Biochemist: The target is the sugar fermentation stimulation protein C-terminal domain-containing protein from Bacteroidota, with this sequence: MVDIFAENDSEKCFIEVKNVTMKDGRYARFPDAVTTRGKKHLKTLMEVKKLGMRAVMLYVVQRMDVEIFVPARDIDLEYSKTLVEAYNMGVEIIPVQASVSPESIIISHKMPYKLNI
The starting binder is a nanobody: QVQLQESGGGLVQAGGSLRLSCAAAGRTSSIIAVGWFRQAPGKEREFVGTMLLAGDITYYADSVKGRFIISRDNAKNTVYLQMNSLKPEDTAVYYCAALAFTIRNNGFTEYWGQGTQVTVSS

Predicted structure:
């Protein structure tokens, strides 16, 4: 089950959202434990791609002291492999950095990511 | 494409409780977070709390932590702010805001309600 659905006149997009809190130096990492449910969500996004729609994996990084998102291969190798597979099928990976200010719920900017670290 | 309307504000004595509602309409399936903010006269707007809808994960400002609780009702597209043990310092206009995913640029759009007045008398 995807968390979020967005559409306009020309496209439909399914979005899964994962909250990211783990820091390793300058890296934000996910998951912090083996996640069968996270892997299942990635497979759902790949099925969405097979049906010809857009699919997004949105990582909401809930700390400002990191610079790059990477999957935690040493914690859940199967999740990390599935993420690479999803990327290769065209699932869009979007890590964003979240903060809260007096004027905004989440002041976010897109973060770079690396899949094979 | 998202409209927000706050309700539930009013006058209450110190120590009392109020529940605010933030009803969402329009393309609500794209909302990823809902937050509450407040602004007292002559002061800058301040963060009260937020809920990330994936997992109902909440965060609160220190000044309200333990007294205010954010919850939601998906069937009604409504997020609530339960305010308990109210103090005169909680007097403000309360705003809800939503952050929605914008498909065209893979970005985000903020939508804001008009606000509801909460007045806490001593």
């Amino acid at each position: 089950m995807v968390d979020i659905f967005a559409e306009n006149d020309s496209e439909k997009c399914f979005i899964e959202v994962k909250n990211v809190t783990m820091k390793d130096g300058r890296y934000a990492r996910f998951p912090d434990a083996v996640t069968t449910r996270g892997k299942k969500h990635l497979k759902t996004l790949m099925e969405v791609k097979k049906l010809g729609m857009r699919a997004v994996m949105l990582y909401v990084v809930q700390r400002m002291d990191v610079e790059i998102f990477v999957p935690a291969r040493d914690i859940d190798l199967e999740y990390s492999k599935t993420l690479v597979e999803a990327y290769n099928m065209g699932v869009e990976i979007i890590p964003v950095q979240a903060s809260v200010s007096p004027e905004s719920i989440i002041i976010s900017h897109k973060m770079p990511y690396k899949l094979n670290i | 494409q998202v409209q927000l309307q706050e309700s539930g504000g009013g006058l209450v004595q110190a120590g009392g409780s109020l529940r605010l509602s933030c009803a969402a309409a329009g393309r609500t399936s794209s909302i990823i977070a809902v937050g509450w903010f407040r602004q007292a006269p002559g002061k800058e707007r301040e963060f009260v709390g937020t809920m990330l809808l994936a997992g109902d994960i909440t965060y609160y400002a220190d000044s309200v932590k333990g007294r205010f609780i954010i919850s939601r009702d998906n069937a009604k597209n409504t997020v609530y702010l339960q305010m308990n043990s109210l103090k005169p310092e909680d007097t403000a206009v309360y705003y809800c805001a939503a952050l929605a995913f914008t498909i065209r640029n893979n970005g985000f759009t903020e939508y804001w309600g008009q606000g509801t007045q909460v007045t806490v008398s001593s």
Both the structures and the verdicts on binding here are computed, read from modelled complexes and the scores of their interfaces, and nothing has been measured. Residues are numbered sequentially along each chain. The first mutant is Phe101Ile, in CDR3, where the binder's Phe101 rests against Ile15 and Ile94 of the target. What does the change do?

Structural biologist: Predicted binding is far weaker, so the starting design remains the incumbent. The model no longer settles on a trustworthy placement of the nanobody, which leaves no new contacts to interpret. A likely reason is that Ile, smaller and not aromatic, fills less of this nonpolar patch than Phe.

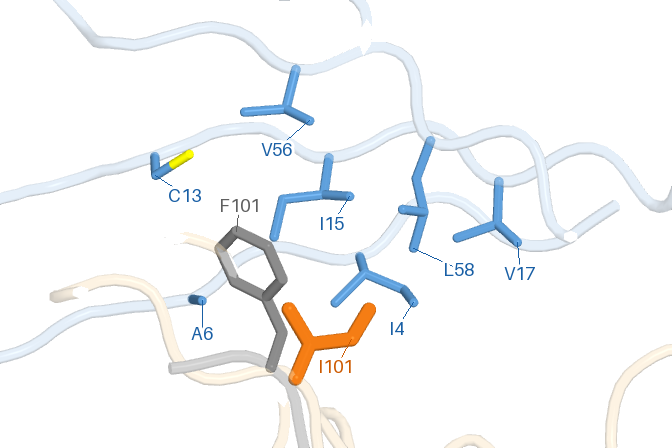
Close-up of Phe101Ile, with the old side chain in gray, the new one in orange and target residues including Ile15, Cys13 and Val56 in blue. Throughout, dashed lines are the polar contacts of just the one model drawn; the description keeps to bonds found in a majority of the models.

Biochemist: Next is Ile57Tyr, in CDR2. Ile57 lies against the target's Asn19. Does Tyr suit that neighbor?

Structural biologist: The change is favored by the calculation, and this mutant becomes the incumbent. Tyr57 still sits against Asn19. Nearby, the binder's Leu52 picks up contact with Val17, while Ala54 loses its backbone hydrogen bond to Asn19. Tyr probably helps because its hydroxyl gives a polar neighbor something that Ile cannot.

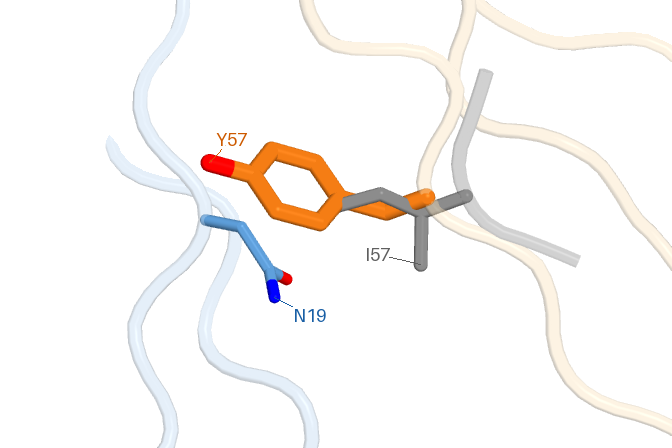
Close-up of Ile57Tyr beside the target's Asn19.

Biochemist: Asn105Gly, in CDR3. Asn105 makes a hydrogen bond to Lys110 of the target through its backbone. What happens when the side chain is removed?

Structural biologist: Almost nothing: expected affinity is about the same, and the incumbent stays. Gly105 keeps the backbone hydrogen bond to Lys110, though Tyr59 loses its contact with Gln62 elsewhere. The side chain at 105 seems to matter little because the backbone makes the contact.

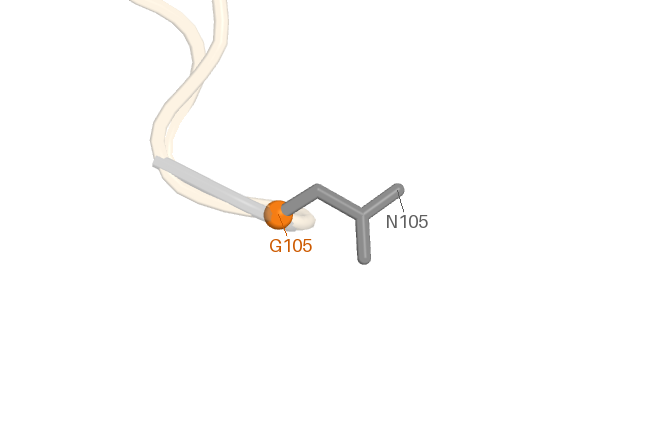
Close-up of Asn105Gly, where no target residue is close enough to be drawn.

Biochemist: Glu110Thr, near the end of CDR3. Glu110 rests on the target's Ser104 and hydrogen-bonds to it, and its side chain also hydrogen-bonds to the backbone of Ile105. Can the shorter Thr take over?

Structural biologist: The modelled interface deteriorates, so the change is not carried forward. Thr110 only grazes Ile105, and both hydrogen bonds are gone. Thr is probably too short to replace what Glu was doing.

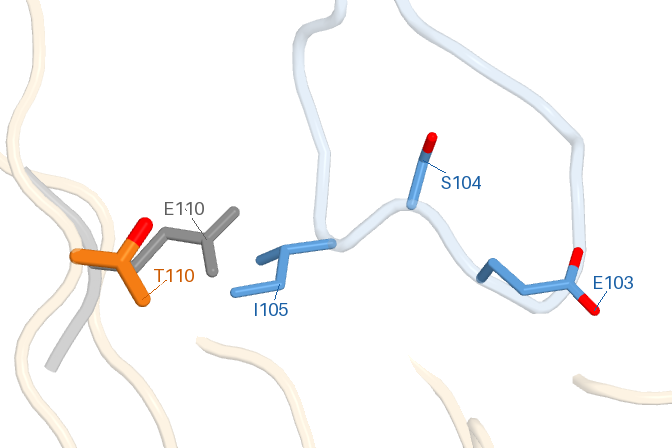
Close-up of Glu110Thr with the target's Glu103, Ser104 and Ile105.

Biochemist: Phe101Ile again, this time with Tyr57 in place. Phe101 still sits against the target's Ile15 and Ile94. Does the new background change the answer?

Structural biologist: No. The change is again strongly disfavored by the calculation, and the incumbent keeps Phe101. Once more the model gives no dependable arrangement, so there are no replacement contacts to describe. The loss of aromatic bulk remains the simplest explanation.

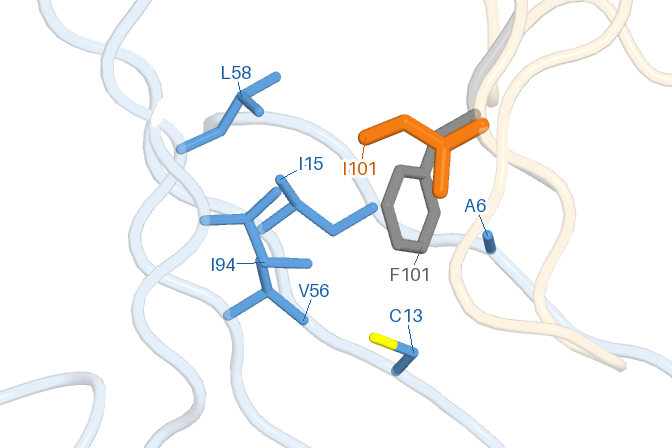
Close-up of Phe101Ile in the Tyr57 background, with target residues including Ile15, Leu58 and Ile94.

Biochemist: This mutant carries two changes, Tyr57Ile in CDR2 and Asn106Asp in CDR3. Tyr57 rests on the target's Asn19. Asn106 hydrogen-bonds to Arg54 and Glu92, lies against Ile94, and makes a backbone hydrogen bond to Lys110. What does the pair do?

Structural biologist: Together they are expected to reduce affinity, and neither is kept. Ile57 makes only slight contact with Asn19 and Gln62. Asp106 forms a salt bridge with Arg54 and keeps the backbone hydrogen bond to Lys110, but it also places a negative charge near the target's Glu92. That repulsion may contribute, though the result cannot be divided between the two changes.

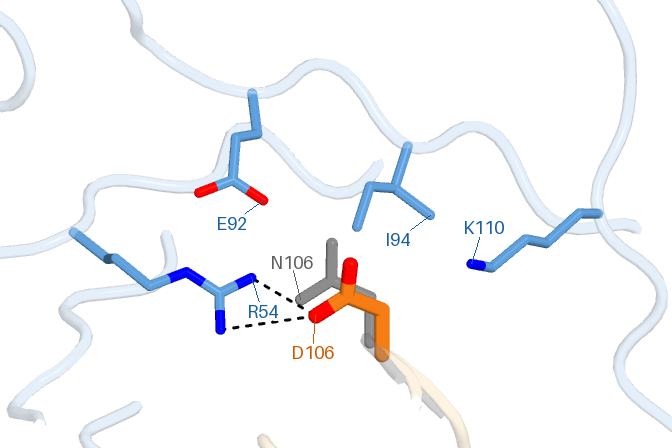
Close-up of Asn106Asp with the target's Arg54, Glu92, Ile94 and Lys110.

Biochemist: Leu53Asn, in CDR2. Leu53 has only a slight contact, with the target's Val2. Is there much to lose?

Structural biologist: More than that contact suggests: predicted binding is weaker, and Leu53 stays. Asn53 brushes Ile4 instead, while Leu52 loses Val17 and Tyr59 loses Gln62. A polar side chain is a poor match for nonpolar Ile4, but contacts this thin do not really explain the result.

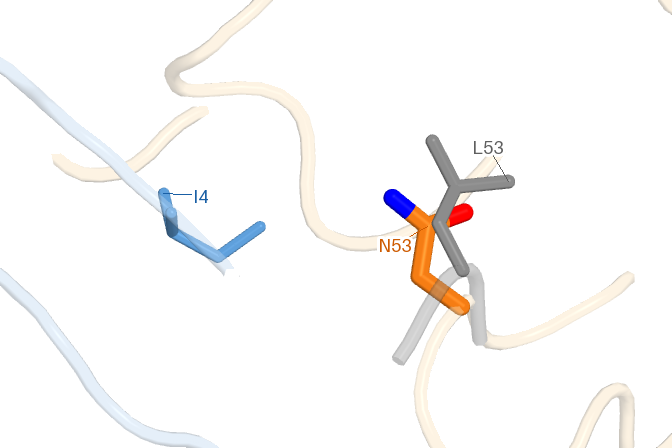
Close-up of Leu53Asn beside the target's Ile4.

Biochemist: Another pair: Ser29Glu in CDR1 and Thr50Ser in CDR2. Ser29 lies against the target's Phe5, pairs with it backbone to backbone, and adds a side-chain hydrogen bond to its backbone. Thr50 rests on Ile106. How does the double mutant fare?

Structural biologist: Much worse. The calculation disfavors it strongly, and the incumbent is unchanged. Glu29 keeps the backbone pairing and the contact with Phe5 but loses the side-chain hydrogen bond. Ser50 has no lasting contact with the target, and the neighboring Ser30 loses its hold on Phe5 and Ala6. Bulky, charged Glu may fit poorly beside Phe5, but the two changes were not separated.

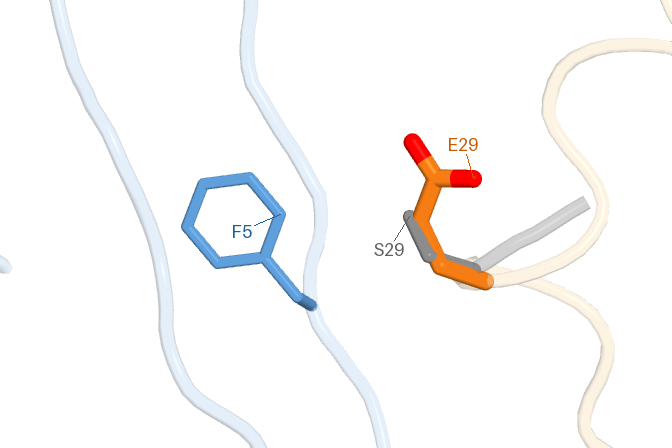
Close-up of Ser29Glu beside the target's Phe5.

Biochemist: Arg27Tyr, in CDR1. The side chain of Arg27 hydrogen-bonds to the backbone of the target's Glu7. Could an aromatic ring do better?

Structural biologist: Not according to the model, which predicts weaker binding, so Arg27 is retained. Tyr27 actually touches more, lying against Ala6 and Glu7 and keeping a hydrogen bond to the Glu7 backbone, although Ser30 loses its contact with Ala6. The likely cost is Arg's positive charge, which suits a site next to acidic Glu7.

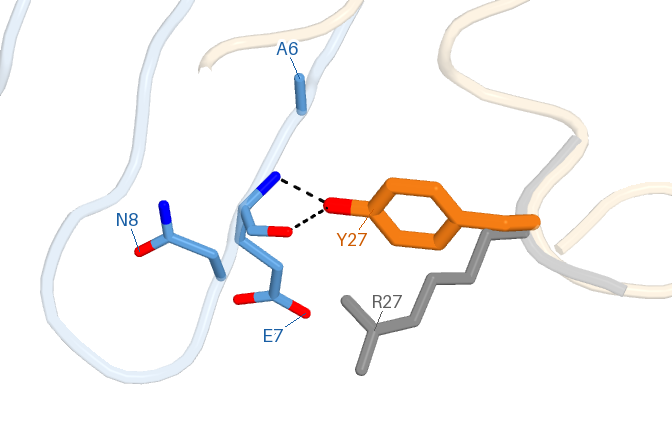
Close-up of Arg27Tyr with the target's Ala6, Glu7 and Asn8.

Biochemist: Arg104Gln, in CDR3. Arg104 has no lasting contact with the target. Does Gln find one?

Structural biologist: Hardly. The modelled interface is neither better nor worse overall, and the incumbent keeps Arg104. Gln104 just reaches Asn8, while Phe101 loses Ile94 and Asn105 loses its backbone hydrogen bond to Lys110. With no firm contact before or after at 104, a neutral result is unsurprising.

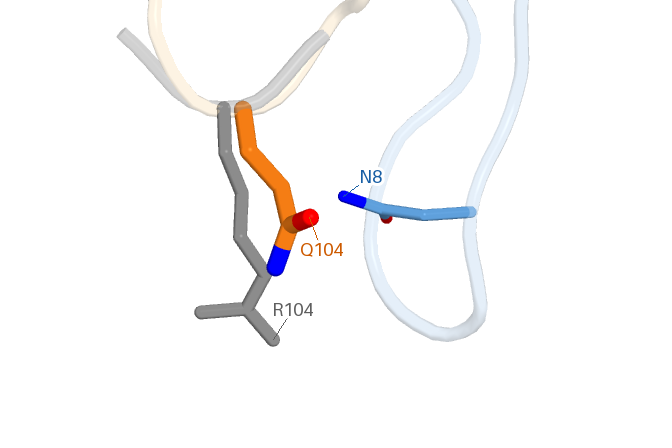
Close-up of Arg104Gln beside the target's Asn8.

Biochemist: Asn106Trp, in CDR3. Asn106 hydrogen-bonds to the target's Arg54 and Glu92, rests on Ile94, and holds Lys110 through its backbone. What does a large aromatic side chain do there?

Structural biologist: It is expected to reduce affinity severely, and Asn106 stays. Trp106 spreads over Cys13, Arg54, Val56, Glu92 and Ile94, yet all of Asn's hydrogen bonds disappear, as does the one from Asn105 to Lys110. More surface contact apparently does not repay the lost polar bonds to two charged residues.

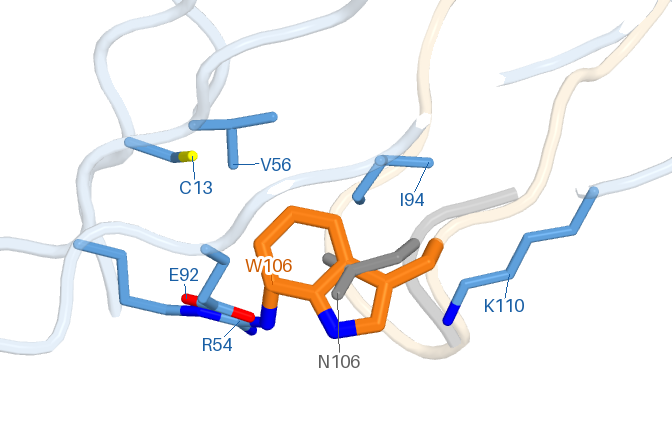
Close-up of Asn106Trp with target residues including Arg54, Glu92 and Ile94.

Biochemist: Back to position 110 with Glu110Tyr. Glu110 sits on the target's Ser104, hydrogen-bonds to it, and reaches the backbone of Ile105 with its side chain. Does Tyr preserve any of this?

Structural biologist: In part, but predicted binding is weaker and the change is dropped. Tyr110 still lies against Ser104 and hydrogen-bonds to the backbone of Ile106 instead. Several CDR2 and CDR3 neighbors shift too, with contacts both gained and lost. As with Thr, the hydrogen bond to Ser104 is missing, which may be what costs most.

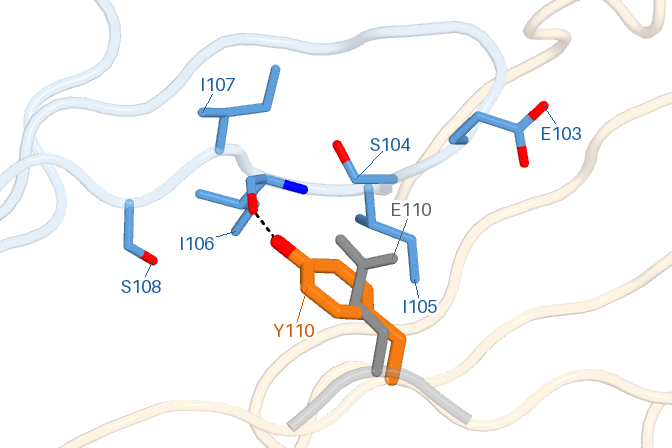
Close-up of Glu110Tyr with target residues including Ser104, Ile105 and Ile106.

Biochemist: Ser30Arg, in CDR1. Ser30 pairs backbone to backbone with the target's Phe5 and rests on Ala6. Is there room for Arg?

Structural biologist: The modelled interface deteriorates, so Ser30 remains. Arg30 still touches Ala6, but the backbone pairing with Phe5 is lost at both Ser29 and position 30. A long, charged side chain is probably a poor partner for small, nonpolar Ala6.

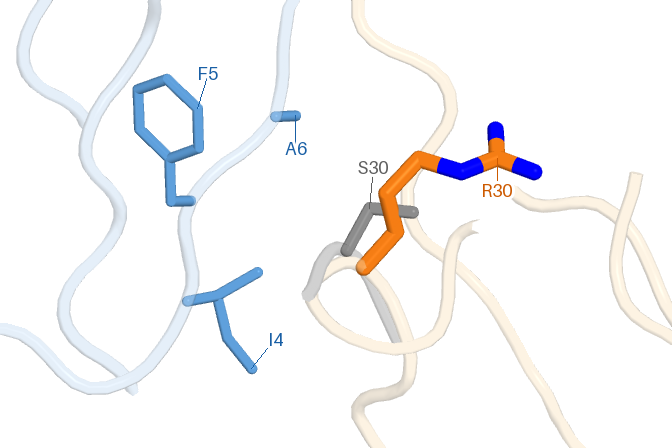
Close-up of Ser30Arg with the target's Ile4, Phe5 and Ala6.

Biochemist: Asn106Arg. The incumbent's Asn106 bonds to both Arg54 and Glu92 of the target, besides touching Ile94 and holding Lys110 by its backbone. What does a positive charge do here?

Structural biologist: The calculation disfavors it, and Asn106 is kept. Arg106 forms a salt bridge with Glu92 and rests on Ile94, but it sits close to the target's Arg54, and the backbone hydrogen bond to Lys110 is gone. Repulsion between the two Arg residues probably offsets the gain at Glu92.

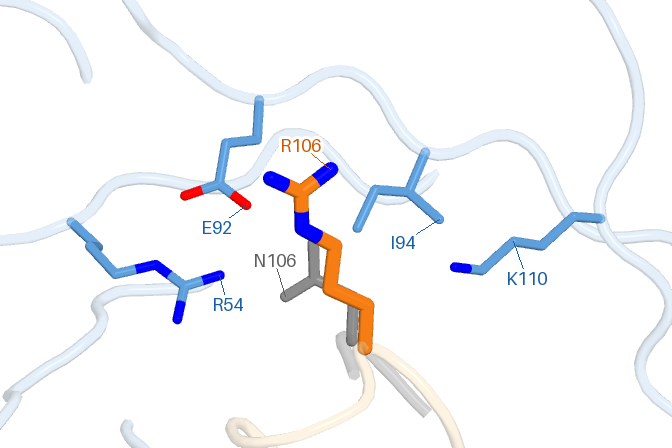
Close-up of Asn106Arg with the target's Arg54, Glu92, Ile94 and Lys110.

Biochemist: Two changes together in CDR3: Thr102Asn and Arg104Asp. Neither Thr102 nor Arg104 has a lasting contact with the target. Can this pair create one?

Structural biologist: Yes, and predicted binding is stronger, so the double mutant becomes the incumbent. Asp104 now hydrogen-bonds to the target's Asn8, while Asn102 still touches nothing steadily. Asn106 loses its backbone hydrogen bond to Lys110. The new polar bond at Asn8 is a plausible source of the gain, but Asn102 was not tested alone, so the credit stays shared.

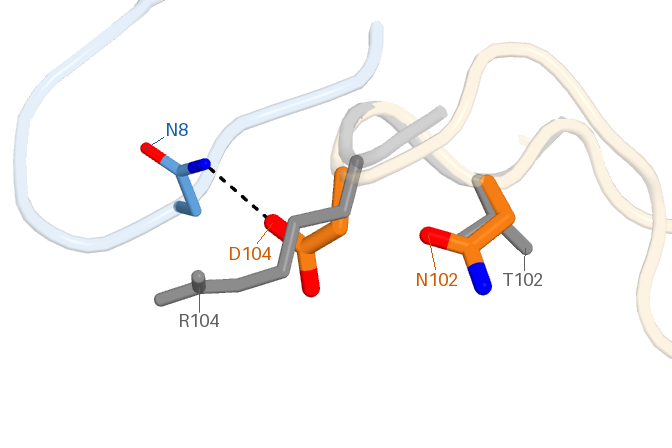
Close-up of Arg104Asp and Thr102Asn beside the target's Asn8.

Biochemist: Tyr57Ser, in CDR2. Tyr57 now lies against both Asn19 and Gln62 of the target. What is left when the ring goes?

Structural biologist: Enough to hold level: expected affinity is essentially unchanged, and the incumbent keeps Tyr57. Ser57 hydrogen-bonds to Asn19, which may make up for the lost contact area. Like Tyr, it offers a hydroxyl to this polar spot.

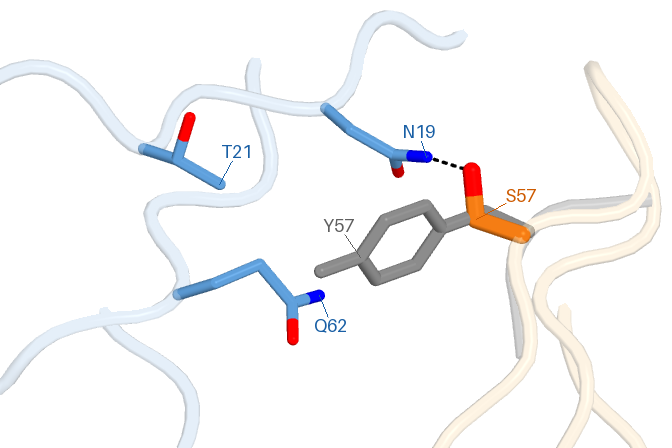
Close-up of Tyr57Ser with the target's Asn19, Thr21 and Gln62.

Biochemist: Ile103Arg, in CDR3. Ile103 nestles among the target's Ala6, Glu7, Asn8, Glu11, Lys12 and Cys13, with a backbone hydrogen bond to Arg54. Could Arg exploit the acidic residues there?

Structural biologist: The model gives no sign of it. Predicted binding is far weaker, and Ile103 stays. No reliable pose emerges, so Arg103 has no contacts to report. A large positive charge probably cannot replace a compact nonpolar side chain here, particularly with Lys12 nearby.

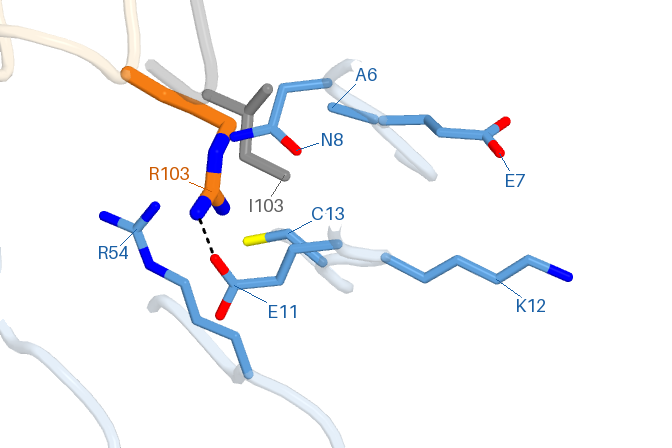
Close-up of Ile103Arg with target residues including Ala6, Glu11, Lys12 and Cys13.

Biochemist: Leu52Phe, in CDR2. Leu52 touches the target's Val17, Asn19 and Val60. Does a larger ring fit?

Structural biologist: It does in the model. The change is expected to enhance affinity, and Phe52 joins the incumbent. Phe52 rests on Val60, Gln62 and Ile106, giving up Val17 and Asn19. Around it, Ala54 regains its backbone hydrogen bond to Asn19 and Tyr57 reaches Thr21. The broader aromatic side chain probably covers this largely nonpolar patch better.

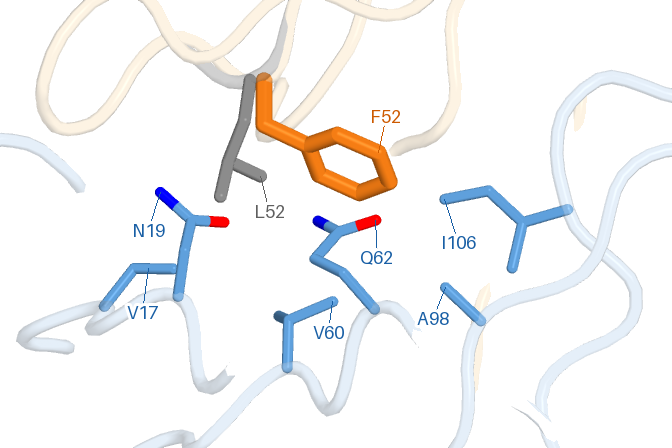
Close-up of Leu52Phe with target residues including Val17, Val60, Gln62 and Ile106.

Biochemist: Tyr59Gln, also in CDR2. Tyr59 currently lies against the target's Val100. What does the smaller, polar Gln do?

Structural biologist: The modelled interface improves, and Gln59 is carried forward. It trades the contact with Val100 for a hydrogen bond to Gln62. An amide side chain is a natural partner for another amide, which may explain the gain.

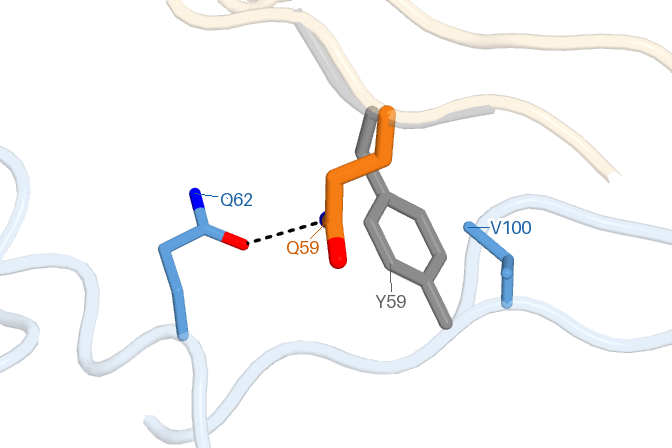
Close-up of Tyr59Gln with the target's Gln62 and Val100.

Biochemist: Which design is the overall best, and how does it compare with the start?

Structural biologist: It is the last incumbent, carrying Leu52Phe, Ile57Tyr, Tyr59Gln, Thr102Asn and Arg104Asp. Its predicted binding is far stronger than that of the starting design, and its interface is modelled with confidence. Whether it binds in reality is unknown. Its sequence is: QVQLQESGGGLVQAGGSLRLSCAAAGRTSSIIAVGWFRQAPGKEREFVGTMFLAGDYTQYADSVKGRFIISRDNAKNTVYLQMNSLKPEDTAVYYCAALAFNIDNNGFTEYWGQGTQVTVSS

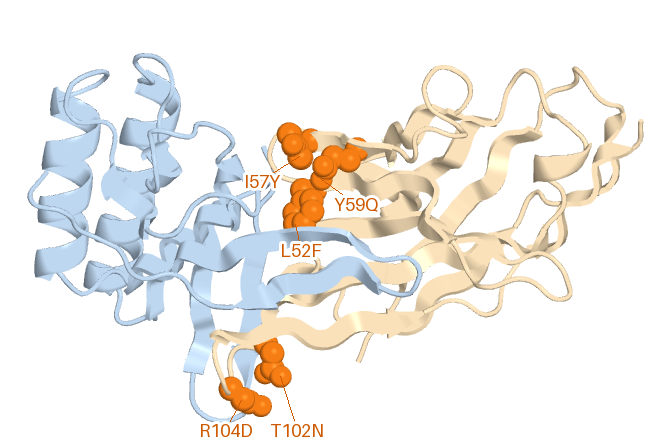
The whole final complex, with the target in pale blue, the binder in pale orange and the side chains that differ from the start as orange spheres.

Biochemist: So what does this target want from a binder?

Structural biologist: The predictions favor a nonpolar CDR3 anchor first. Phe101 against the target's Ile15, and Ile103 in the pocket around Ala6 and Cys13, are the least forgiving positions tested. Keep 101 aromatic and large, since Ile failed there twice, and keep 103 compact and uncharged.

Beside that anchor, position 106 wants a neutral, polar side chain that can bond to both Arg54 and Glu92. Arg meets like charge at Arg54, and Trp loses the hydrogen bonds. Asp meets like charge at Glu92, though it was tried only alongside Tyr57Ile. Position 110 favors Glu, which reaches Ser104 and the Ile105 backbone; neither Thr nor Tyr matched it.

In CDR1, the predictions favor Arg at 27, near acidic Glu7, and a small Ser at 30, where the backbone pairs with Phe5. Ser also looks preferable to Glu at 29, but that change came with Thr50Ser, so the evidence is weaker.

In CDR2, a large aromatic at 52 suits Val60 and its surroundings. A hydroxyl-bearing residue suits 57, where Tyr and Ser come out level, and Gln at 59 pairs with Gln62. Leu is preferred to Asn at 53, for reasons the contacts leave unclear.

Position 105 works through its backbone, so its side chain looks free to vary. Asp at 104 gains Asn8, but its benefit is not separated from that of Asn102. Above all, avoid putting charge into the nonpolar pocket, setting like charges side by side, or trading well-placed hydrogen bonds for sheer bulk.